# Reading a Nanobody Interface on an STAS/SEC14 Domain

The target is a bacterial STAS/SEC14 domain-containing protein, and the binder is a nanobody. Both chains are numbered sequentially from their first residue, not by an antibody scheme.

Target sequence: MAGYSVINYKGKEIAYIDYRGLKLEQMLQTLNNAVETAIKRSQEGHPPRPLLINISDAYAVPEFMEKSKEAGKKTRHLTSKSAIVGITGAKKILLQAYNLFTRINTKVFDDEESAKEWLIME

Starting nanobody sequence: QVQLQESGGGLVQPGGSLRLSCAASGTTSPIIWMGWYRQAPGKERELVASIVLDGYPYYAESVEGRFTISRDNVKNTLYLQMNSLKPEDTAMYYCRDFITESWGQGTQVTVSS

Predicted starting complex, target first:
Amino acid sequence: MAGYSVINYKGKEIAYIDYRGLKLEQMLQTLNNAVETAIKRSQEGHPPRPLLINISDAYAVPEFMEKSKEAGKKTRHLTSKSAIVGITGAKKILLQAYNLFTRINTKVFDDEESAKEWLIME
Amino acid sequence: QVQLQESGGGLVQPGGSLRLSCAASGTTSPIIWMGWYRQAPGKERELVASIVLDGYPYYAESVEGRFTISRDNVKNTLYLQMNSLKPEDTAMYYCRDFITESWGQGTQVTVSS
Repeated sequence: MAGYSVINYKGKEIAYIDYRGLKLEQMLQTLNNAVETAIKRSQEGHPPRPLLINISDAYAVPEFMEKSKEAGKKTRHLTSKSAIVGITGAKKILLQAYNLFTRINTKVFDDEESAKEWLIME
Repeated sequence: QVQLQESGGGLVQPGGSLRLSCAASGTTSPIIWMGWYRQAPGKERELVASIVLDGYPYYAESVEGRFTISRDNVKNTLYLQMNSLKPEDTAMYYCRDFITESWGQGTQVTVSS
């Protein structure tokens, strides 16, 4: 499934972003939906949720990277933990740049199950 | 400091082909993420294609199926093979290194009958 959603994993909510196969317009729409939802939840007094991102086979698109860095910096205080799956090869360098710019410590996992287990830990 | 030099532009008839090159110099490190932009007169510069080292190429919808981006990792040279050229492909084409945010000088492609 592509896009932004909320999953319930062992009774805990996880914000889920799936970029697999998305082209730029869909990637930006997905990012905007996630950002808008996080901001709205904060304004309504809801606590931050953990975030899981899947970029398996996702494209590296320059405009999306720039928008993602801006969004991450703006909203880093609105998530409790961040995990990412699908990081291979040179994408590790891109993730390091993202983490440095946003001051988010996004943790890399080999699969979604491992990521979800970590995300719900105290 | 990375320096980028494009070449391979020219005048071609509709349906023709051109191959652009972008030589990267001033670094001993591999180029991680590069791409091609184009700018037609009176238009904004737009992404044509990009490629990340050991990753999938990305193409603008308007060129997908007609253009192929590739890289020679030994020469640190980026290529754009442009087939089935149309008059709307007429533009100045620029190479960009997304890590250093460097631009080349550009090479003109003109497609006209």

Every structure and every outcome below is a prediction model's reading of the interface; none was measured in a laboratory.

## The tip of CDR2 and the target's A90

The first candidate carries two CDR2 mutations, L53→F and Y59→K. In the starting design, which is the first running best, L53 packs against the target's A90, while Y59 makes only slight contact with the target's K23. The candidate comes out far behind in the prediction, so the starting design stays. The model settles on no reliable placement for either new side chain, so there are no new contacts to read. One plausible factor is charge: K59 would put a second positive group near K23.

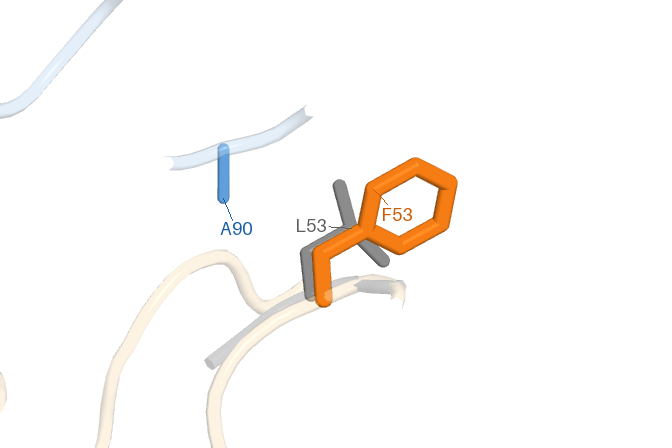
L53→F beside the target's A90, with the old side chain in gray, the new one in orange and the target in blue. In every panel, a dashed line is a polar contact in that particular model; some don't hold up in repeat predictions, and the text doesn't count them.

## CDR1, CDR3 and the D57–Y59 loop

The next candidate pairs W33→Y in CDR1 with Y56→R in CDR2. W33 lies across the target's A60, V61, P62, M65 and L94. Y56 hydrogen-bonds to the target's D57 and packs on D57 and Y59. This candidate is predicted to bind far worse, and the running best is unchanged. The model gives no dependable position for Y33 or R56. Tyrosine is smaller and more polar than tryptophan, which may suit this broad, mostly nonpolar patch less well.

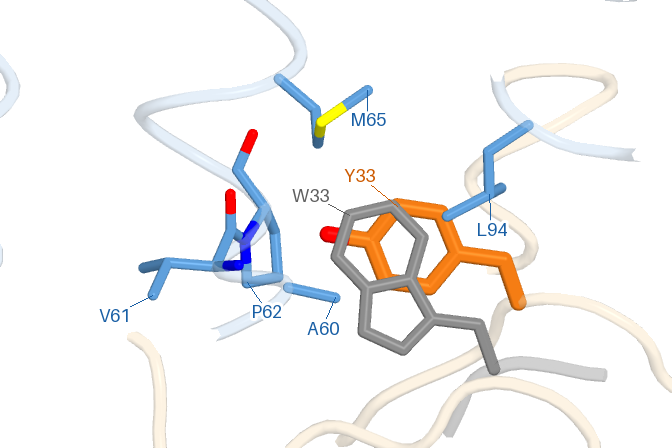
W33→Y with the target's A60, V61, P62, M65 and L94.

Now I32→A in CDR1 is combined with F98→Y in CDR3. I32 packs on the target's I93, and F98 packs on its P62. The prediction places the candidate behind, though not by the wide margin of the previous two, and the starting design remains the running best. Neither new residue is positioned with confidence. Alanine's much smaller side chain probably gives up nonpolar contact at position 32, but the two mutations cannot be separated.

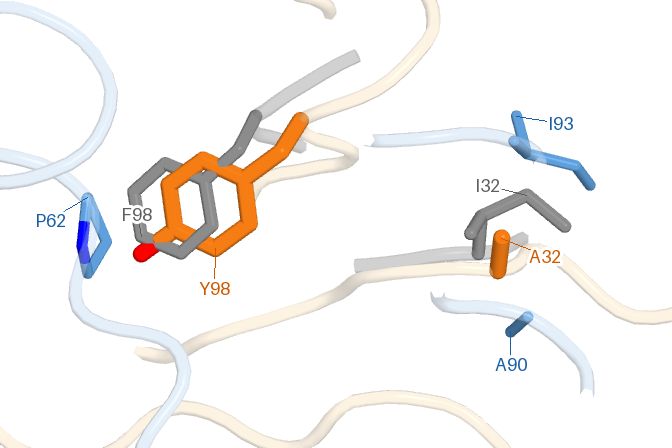
I32→A and F98→Y with the target's P62, A90 and I93.

The mutations Y56→F in CDR2 and I99→V in CDR3 are both modest in size. Y56 brings its hydrogen bond to the target's D57 and its packing on D57 and Y59; I99 lightly brushes the target's L94. The candidate is predicted to bind worse, and nothing is carried forward. V99 keeps the same light touch on L94, while F56 retains only marginal contact with D57. Phenylalanine has no hydroxyl, so the side-chain hydrogen bond is lost, and the packing thins as well; together these losses likely contribute.

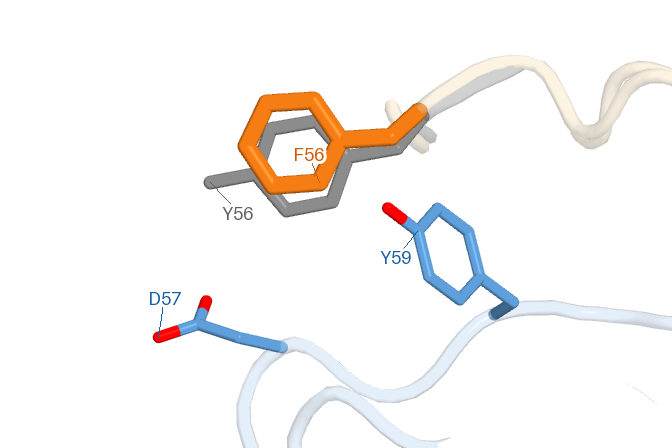
Y56→F with the target's D57 and Y59.

Two neighboring tyrosines change in the following candidate: Y56→W and Y58→L. Y56 has the D57 and Y59 contacts already described. Y58 packs on the target's K23, Y59 and V61, and its side chain hydrogen-bonds to the backbone of the target's L24. The candidate falls far behind in the prediction, leaving the starting design in place. The interface is too uncertain to assign contacts to W56 or L58. Leucine cannot make a side-chain hydrogen bond, which is a likely cost at position 58.

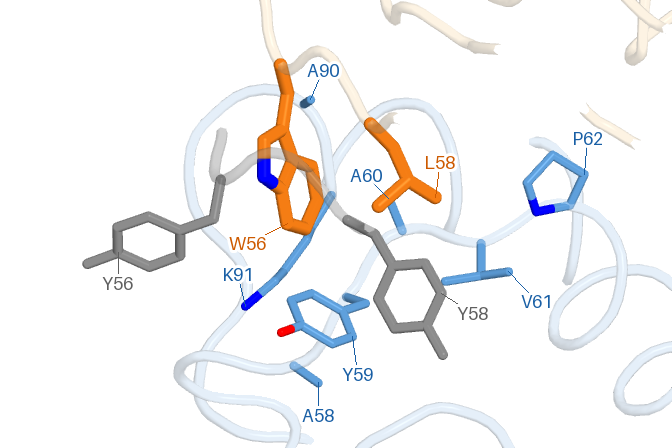
Y58→L and Y56→W with the target's A58, Y59, A60, V61, P62, A90 and K91.

## The start of CDR2, facing A60

Here S50→T and V52→I each add a little nonpolar bulk. S50 hydrogen-bonds through its side chain to the backbone of the target's A60, and V52 packs on that same residue. This candidate comes out ahead in the prediction and becomes the running best, so T50 and I52 are carried forward. T50 keeps the hydrogen bond and adds packing on P62, while I52 reaches A60, A90 and L94. The binder's L47 loses its packing on P62. The larger nonpolar surface probably helps, although the candidate does not show how much each mutation contributes.

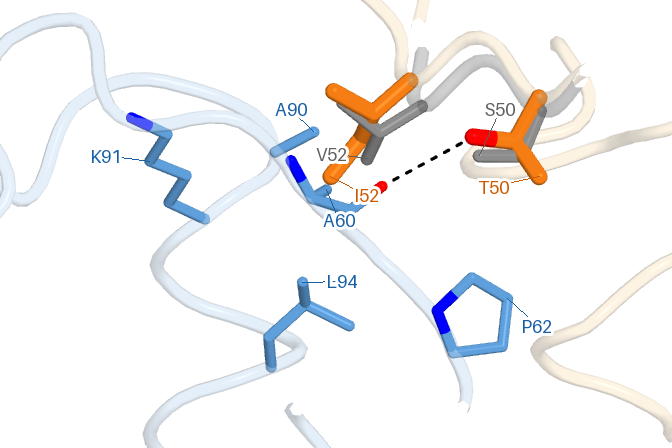
V52→I and S50→T with the target's A60, P62, A90, K91 and L94.

From this new running best, L53→I and D54→S alter the next stretch of CDR2. L53 now makes only light contact with the target's A90, and D54 does the same with its G89. The candidate is predicted to bind far worse, and the running best keeps L53 and D54. I53 actually packs more fully on A90, whereas S54 has no lasting contact with the target. Losing so slight a touch at position 54 does not account for so large a drop, and the contacts offer no fuller explanation.

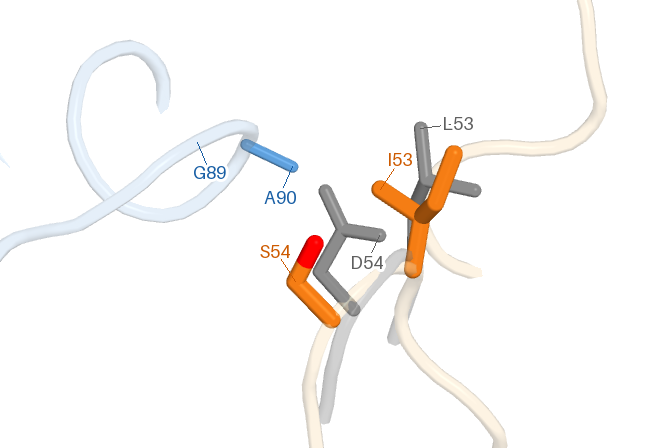
L53→I and D54→S with the target's G89 and A90.

## Position 56 and CDR3 over P62

The next mutations are Y56→M in CDR2 and F98→D in CDR3. In the running best, Y56 packs on the target's D57 and Y59, and F98 packs on P62. This candidate is predicted to bind better and becomes the running best, carrying M56 and D98 forward. M56 packs on D57, A58 and Y59, D98 still packs on P62, and the binder's I52 gains packing on K91. T50 loses its hydrogen bond to the backbone of A60. Methionine's flexible, nonpolar chain may fit this loop well, but the contacts do not show why aspartate would be favorable at 98.

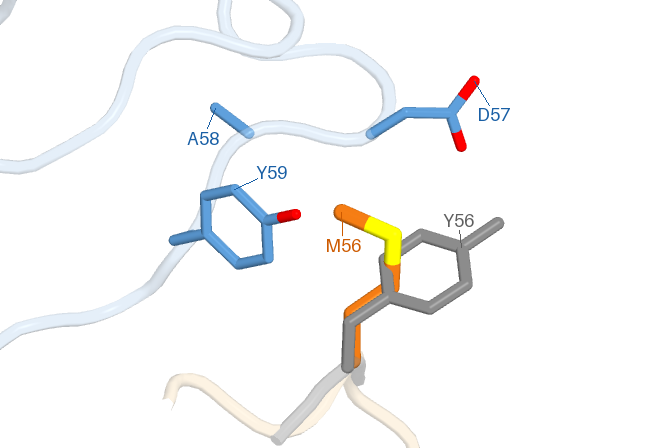
Y56→M with the target's D57, A58 and Y59.

## Y58 and the K23–L24 edge

T50→S now returns position 50 to its original residue, alongside Y58→D. T50 packs on the target's P62; Y58 still packs on K23, Y59 and V61 and hydrogen-bonds to the backbone of L24. The candidate comes out far behind in the prediction, so T50 and Y58 stay. Neither replacement has a trustworthy placement. Aspartate's negative charge could in principle attract K23, but it lacks tyrosine's large aromatic surface, and that loss may matter more.

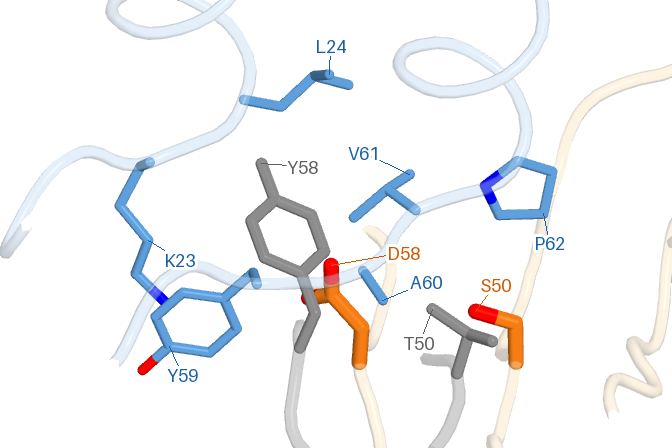
Y58→D and T50→S with the target's K23, L24, Y59, A60, V61 and P62.

A different pairing joins I32→Y in CDR1 with Y58→I in CDR2. In the running best, I32 only grazes the target's A90, while Y58 has its full set of contacts with K23, L24, Y59 and V61. The candidate is predicted to bind far worse, and the running best is retained. The model commits to no position for Y32 or I58. Isoleucine is nonpolar but offers neither an aromatic ring nor a side-chain hydrogen bond, a probable weakness at 58.

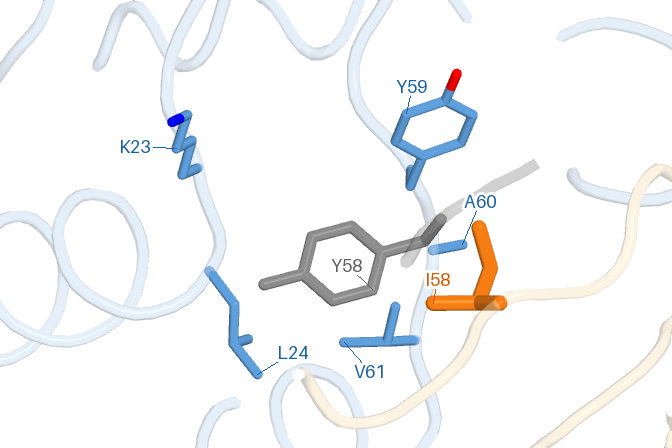
Y58→I with the target's K23, L24, Y59, A60 and V61.

Y58→D appears again, this time with L53→G. L53 has only a light touch on the target's A90, and glycine would remove its side chain altogether; Y58 has the same contacts as before. In the prediction this candidate lands far behind, and the running best does not change. The new contacts cannot be read with confidence. As before, the small, charged aspartate is probably a poor substitute for tyrosine's aromatic packing, though L53→G may add to the loss.

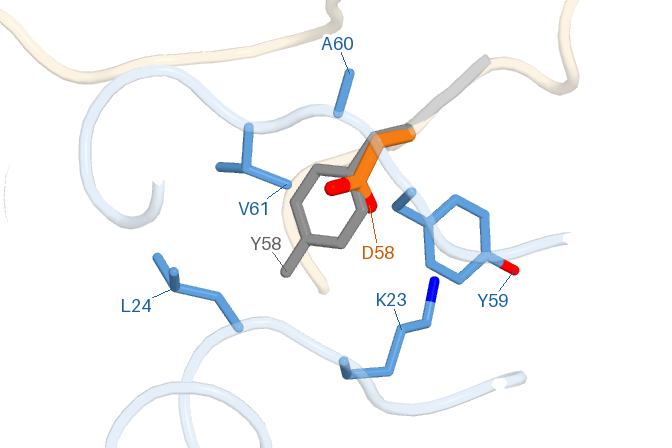
Y58→D with the target's K23, L24, Y59, A60 and V61, the variant laid onto the earlier design's pose.

P57→N and Y58→M change adjacent CDR2 residues. P57 makes slight contact with the target's Y59, next to the more extensive contacts of Y58. The candidate is predicted to bind far worse, so both original residues remain. Neither N57 nor M58 can be placed reliably. Methionine can supply nonpolar contact but not tyrosine's hydroxyl or aromatic ring, which likely counts against it here.

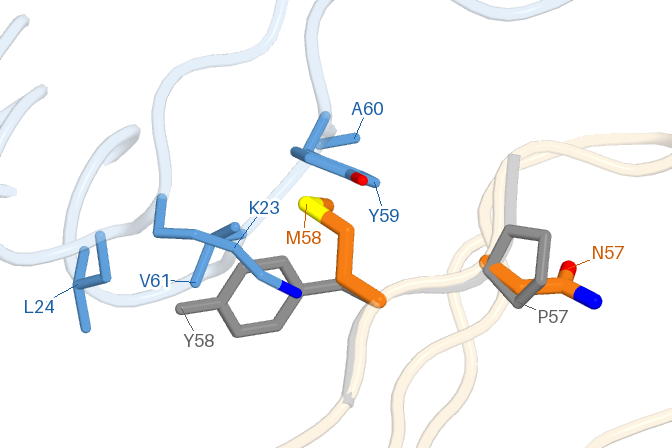
Y58→M and P57→N with the target's K23, L24, Y59, A60 and V61, the variant laid onto the earlier design's pose.

## W33 and its neighbors

W33→F, a change from one aromatic residue to a smaller one, is paired with R96→V in CDR3. W33 packs on the target's A60, V61, P62, M65 and L94, while R96 barely reaches P62. The candidate comes out far behind in the prediction, and the running best holds. F33 still packs on A60, V61 and P62 but no longer on M65 or L94, and V96 has no stable contact with the target. The smaller ring probably covers too little of the patch.

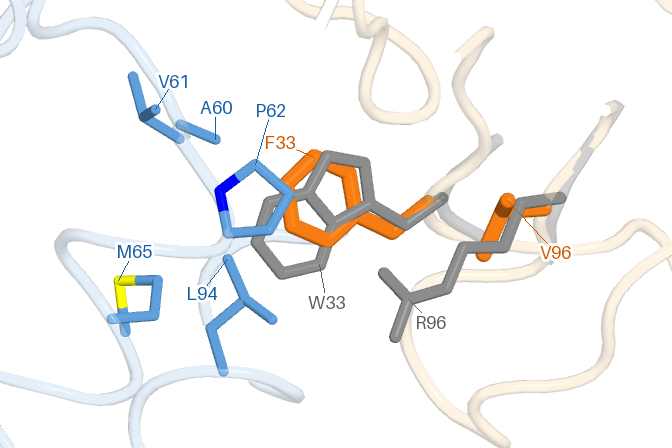
W33→F and R96→V with the target's A60, V61, P62, M65 and L94.

T50→S and M56→Y restore two of the starting residues together. T50 packs on the target's P62, and M56 packs on D57, A58 and Y59. The candidate is predicted to bind worse, so T50 and M56 remain in the running best. S50 touches A60 and P62 only lightly, Y56 packs on D57 and Y59 but not A58, and I52 loses its packing on K91. Reduced nonpolar contact is a reasonable explanation, shared between the two mutations.

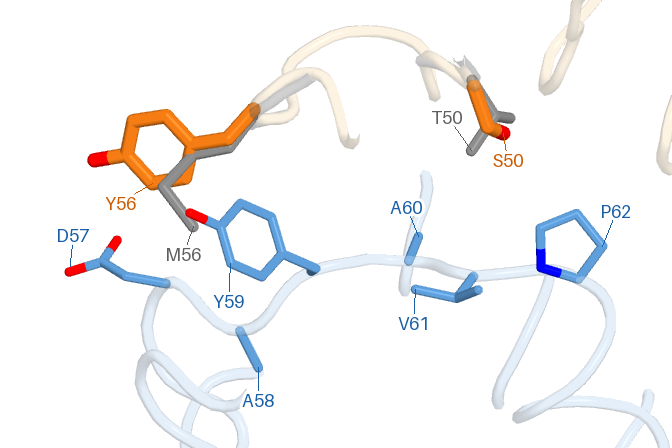
M56→Y and T50→S with the target's D57, A58, Y59, A60, V61 and P62.

P57→L is now combined with Y58→F, which keeps an aromatic ring but removes the hydroxyl. P57 lightly touches the target's Y59; Y58 packs on K23, Y59 and V61 and hydrogen-bonds to the backbone of L24. The prediction puts this candidate far behind, and the running best stays. The whole binder shifts: F58 packs on V61 and P62, while W33 loses A60, V61 and P62. R96 gains a salt bridge with the target's E66 but also sits near its K69, and D98 sits near E66, both like-charge encounters. The missing hydroxyl may help loosen the original arrangement, though P57→L could contribute too.

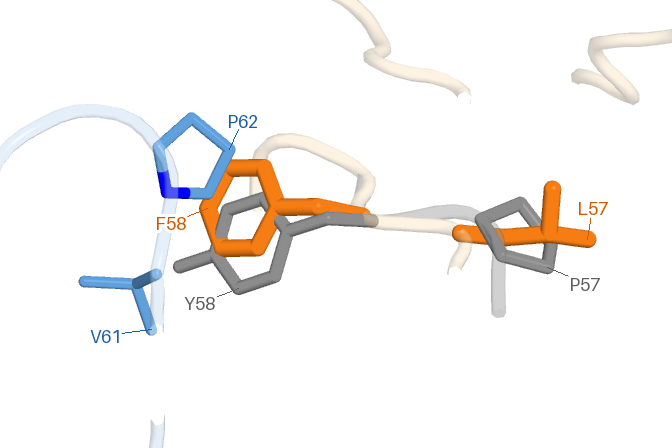
Y58→F and P57→L with the target's V61 and P62, the old binder laid onto the new pose.

## I52 and the A90–L94 helix

I32→N in CDR1 comes together with I52→L in CDR2. I32 has little contact with the target's A90, whereas I52 packs on A60, A90, K91 and L94. The candidate is predicted to bind far worse, and both isoleucines stay. No firm position emerges for N32 or L52. Leucine is as nonpolar as isoleucine but differently shaped, so shape may matter at 52; polar N32 is an equally possible source of trouble.

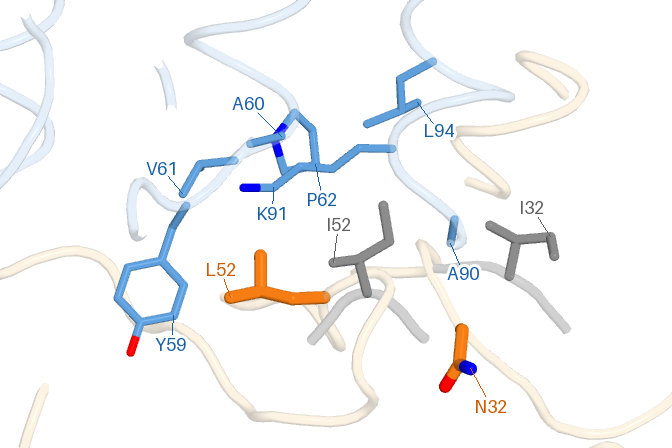
I52→L and I32→N with the target's Y59, A60, V61, P62, A90, K91 and L94.

I52→E introduces a negative charge near the target's K91, while D98→I removes one from CDR3. I52 packs on A60, A90, K91 and L94, and D98 packs on P62. The candidate falls far behind in the prediction, leaving the running best as it was. E52 does form a salt bridge with K91 and still packs on A60 and A90, but it loses L94. I98 keeps the P62 contact, and I32 gains packing on A90. Placing a charge in a largely nonpolar setting probably costs more than the salt bridge returns.

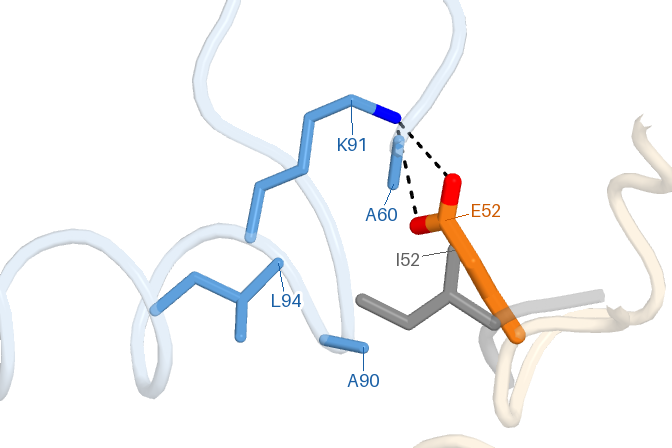
I52→E with the target's A60, A90, K91 and L94.

Two side chains become isoleucine in the next candidate: W33→I and L53→I. W33 covers the target's A60, V61, P62, M65 and L94; L53 only skims A90. The candidate is predicted to bind far worse, and W33 and L53 are kept. I33 packs on M65 and L94 but loses A60, V61 and P62, while I53 touches A90 as lightly as L53 did. I32 gains packing on L94 as I52 loses it. Isoleucine is probably too small to span the surface that tryptophan covers.

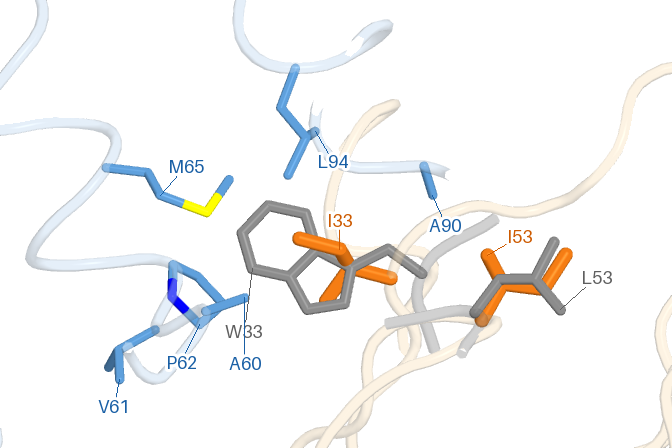
W33→I and L53→I with the target's A60, V61, P62, M65, A90 and L94.

## Position 56 and CDR3 once more

M56→H and D98→N alter two contacts together. M56 packs on the target's D57, A58 and Y59, and D98 packs on P62. In the prediction, this candidate comes out far behind, and neither mutation is carried forward. H56 has no lasting contact with the target, while N98 hydrogen-bonds to the target's K69 through its own backbone. Losing the packing of M56 is a likely part of the cost, although D98→N may also contribute.

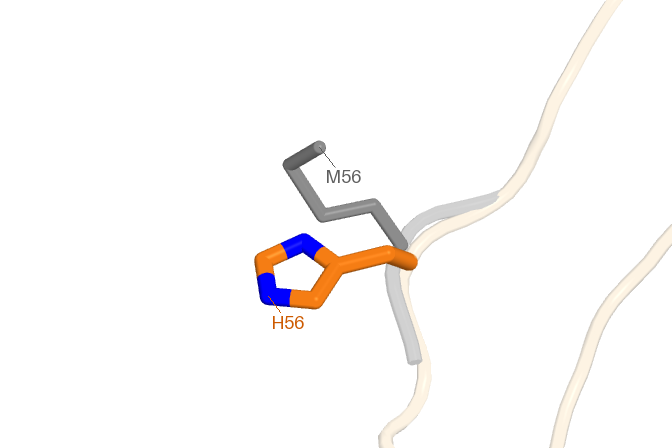
M56→H, the old binder laid onto the new pose, with no target residue close enough to be drawn.

## The complete interface

The overall best is the candidate that introduced Y56→M and F98→D on top of S50→T and V52→I. With these four mutations, it is predicted to bind far better than the starting design, and its modelled interface is confident.

Final nanobody sequence: QVQLQESGGGLVQPGGSLRLSCAASGTTSPIIWMGWYRQAPGKERELVATIILDGMPYYAESVEGRFTISRDNVKNTLYLQMNSLKPEDTAMYYCRDDITESWGQGTQVTVSS

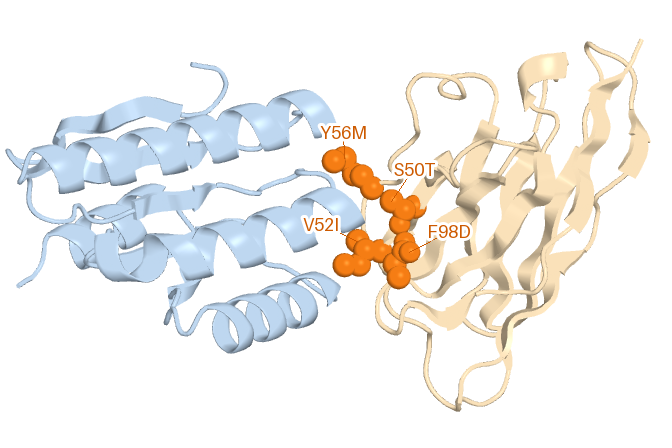
The whole final complex, with the target in pale blue, the binder in pale orange and the side chains that differ from the start as orange spheres.

## What this target wants from a binder

Every candidate changes two residues at once, so these lessons are what the predictions favor, not proof of any single mutation's effect.

The predictions favor a large aromatic side chain at position 33. Tryptophan spans the target's A60, V61, P62, M65 and L94, and tyrosine, phenylalanine and isoleucine all appear in candidates that fall far behind. At position 58, they favor tyrosine, which combines aromatic packing with a side-chain hydrogen bond to the backbone of L24. Leucine, isoleucine, methionine, aspartate and phenylalanine all accompany large predicted losses, so neither a nonpolar chain nor a bare ring seems sufficient.

At position 52, a compact nonpolar residue suits the surface formed by A60, A90, K91 and L94. Isoleucine is favored over valine, while leucine and glutamate both appear in much weaker candidates. Position 50 favors threonine, whose packing on P62 is reduced when serine returns. Position 56 favors methionine against D57, A58 and Y59; the aromatic residues, arginine and histidine tried there all fare worse in their pairings.

Position 98 favors aspartate, but the contacts do not say why, and its benefit cannot be separated from that of M56. Positions 32, 53 and 57 make lighter contacts in the final design, yet every candidate that changes them is predicted to bind worse, so they are best altered cautiously and one at a time. The binder's E64, which forms a salt bridge with the target's K23, is never varied; keeping it is sensible, but its importance is untested. The binder's E101 lies near the target's E66, a like-charge pairing that also remains unexplored.

Overall, the predictions favor broad nonpolar coverage around A60–P62 and L94, with Y58 anchoring the K23–L24 edge. They advise against shrinking W33, replacing Y58 or placing a charge at position 52.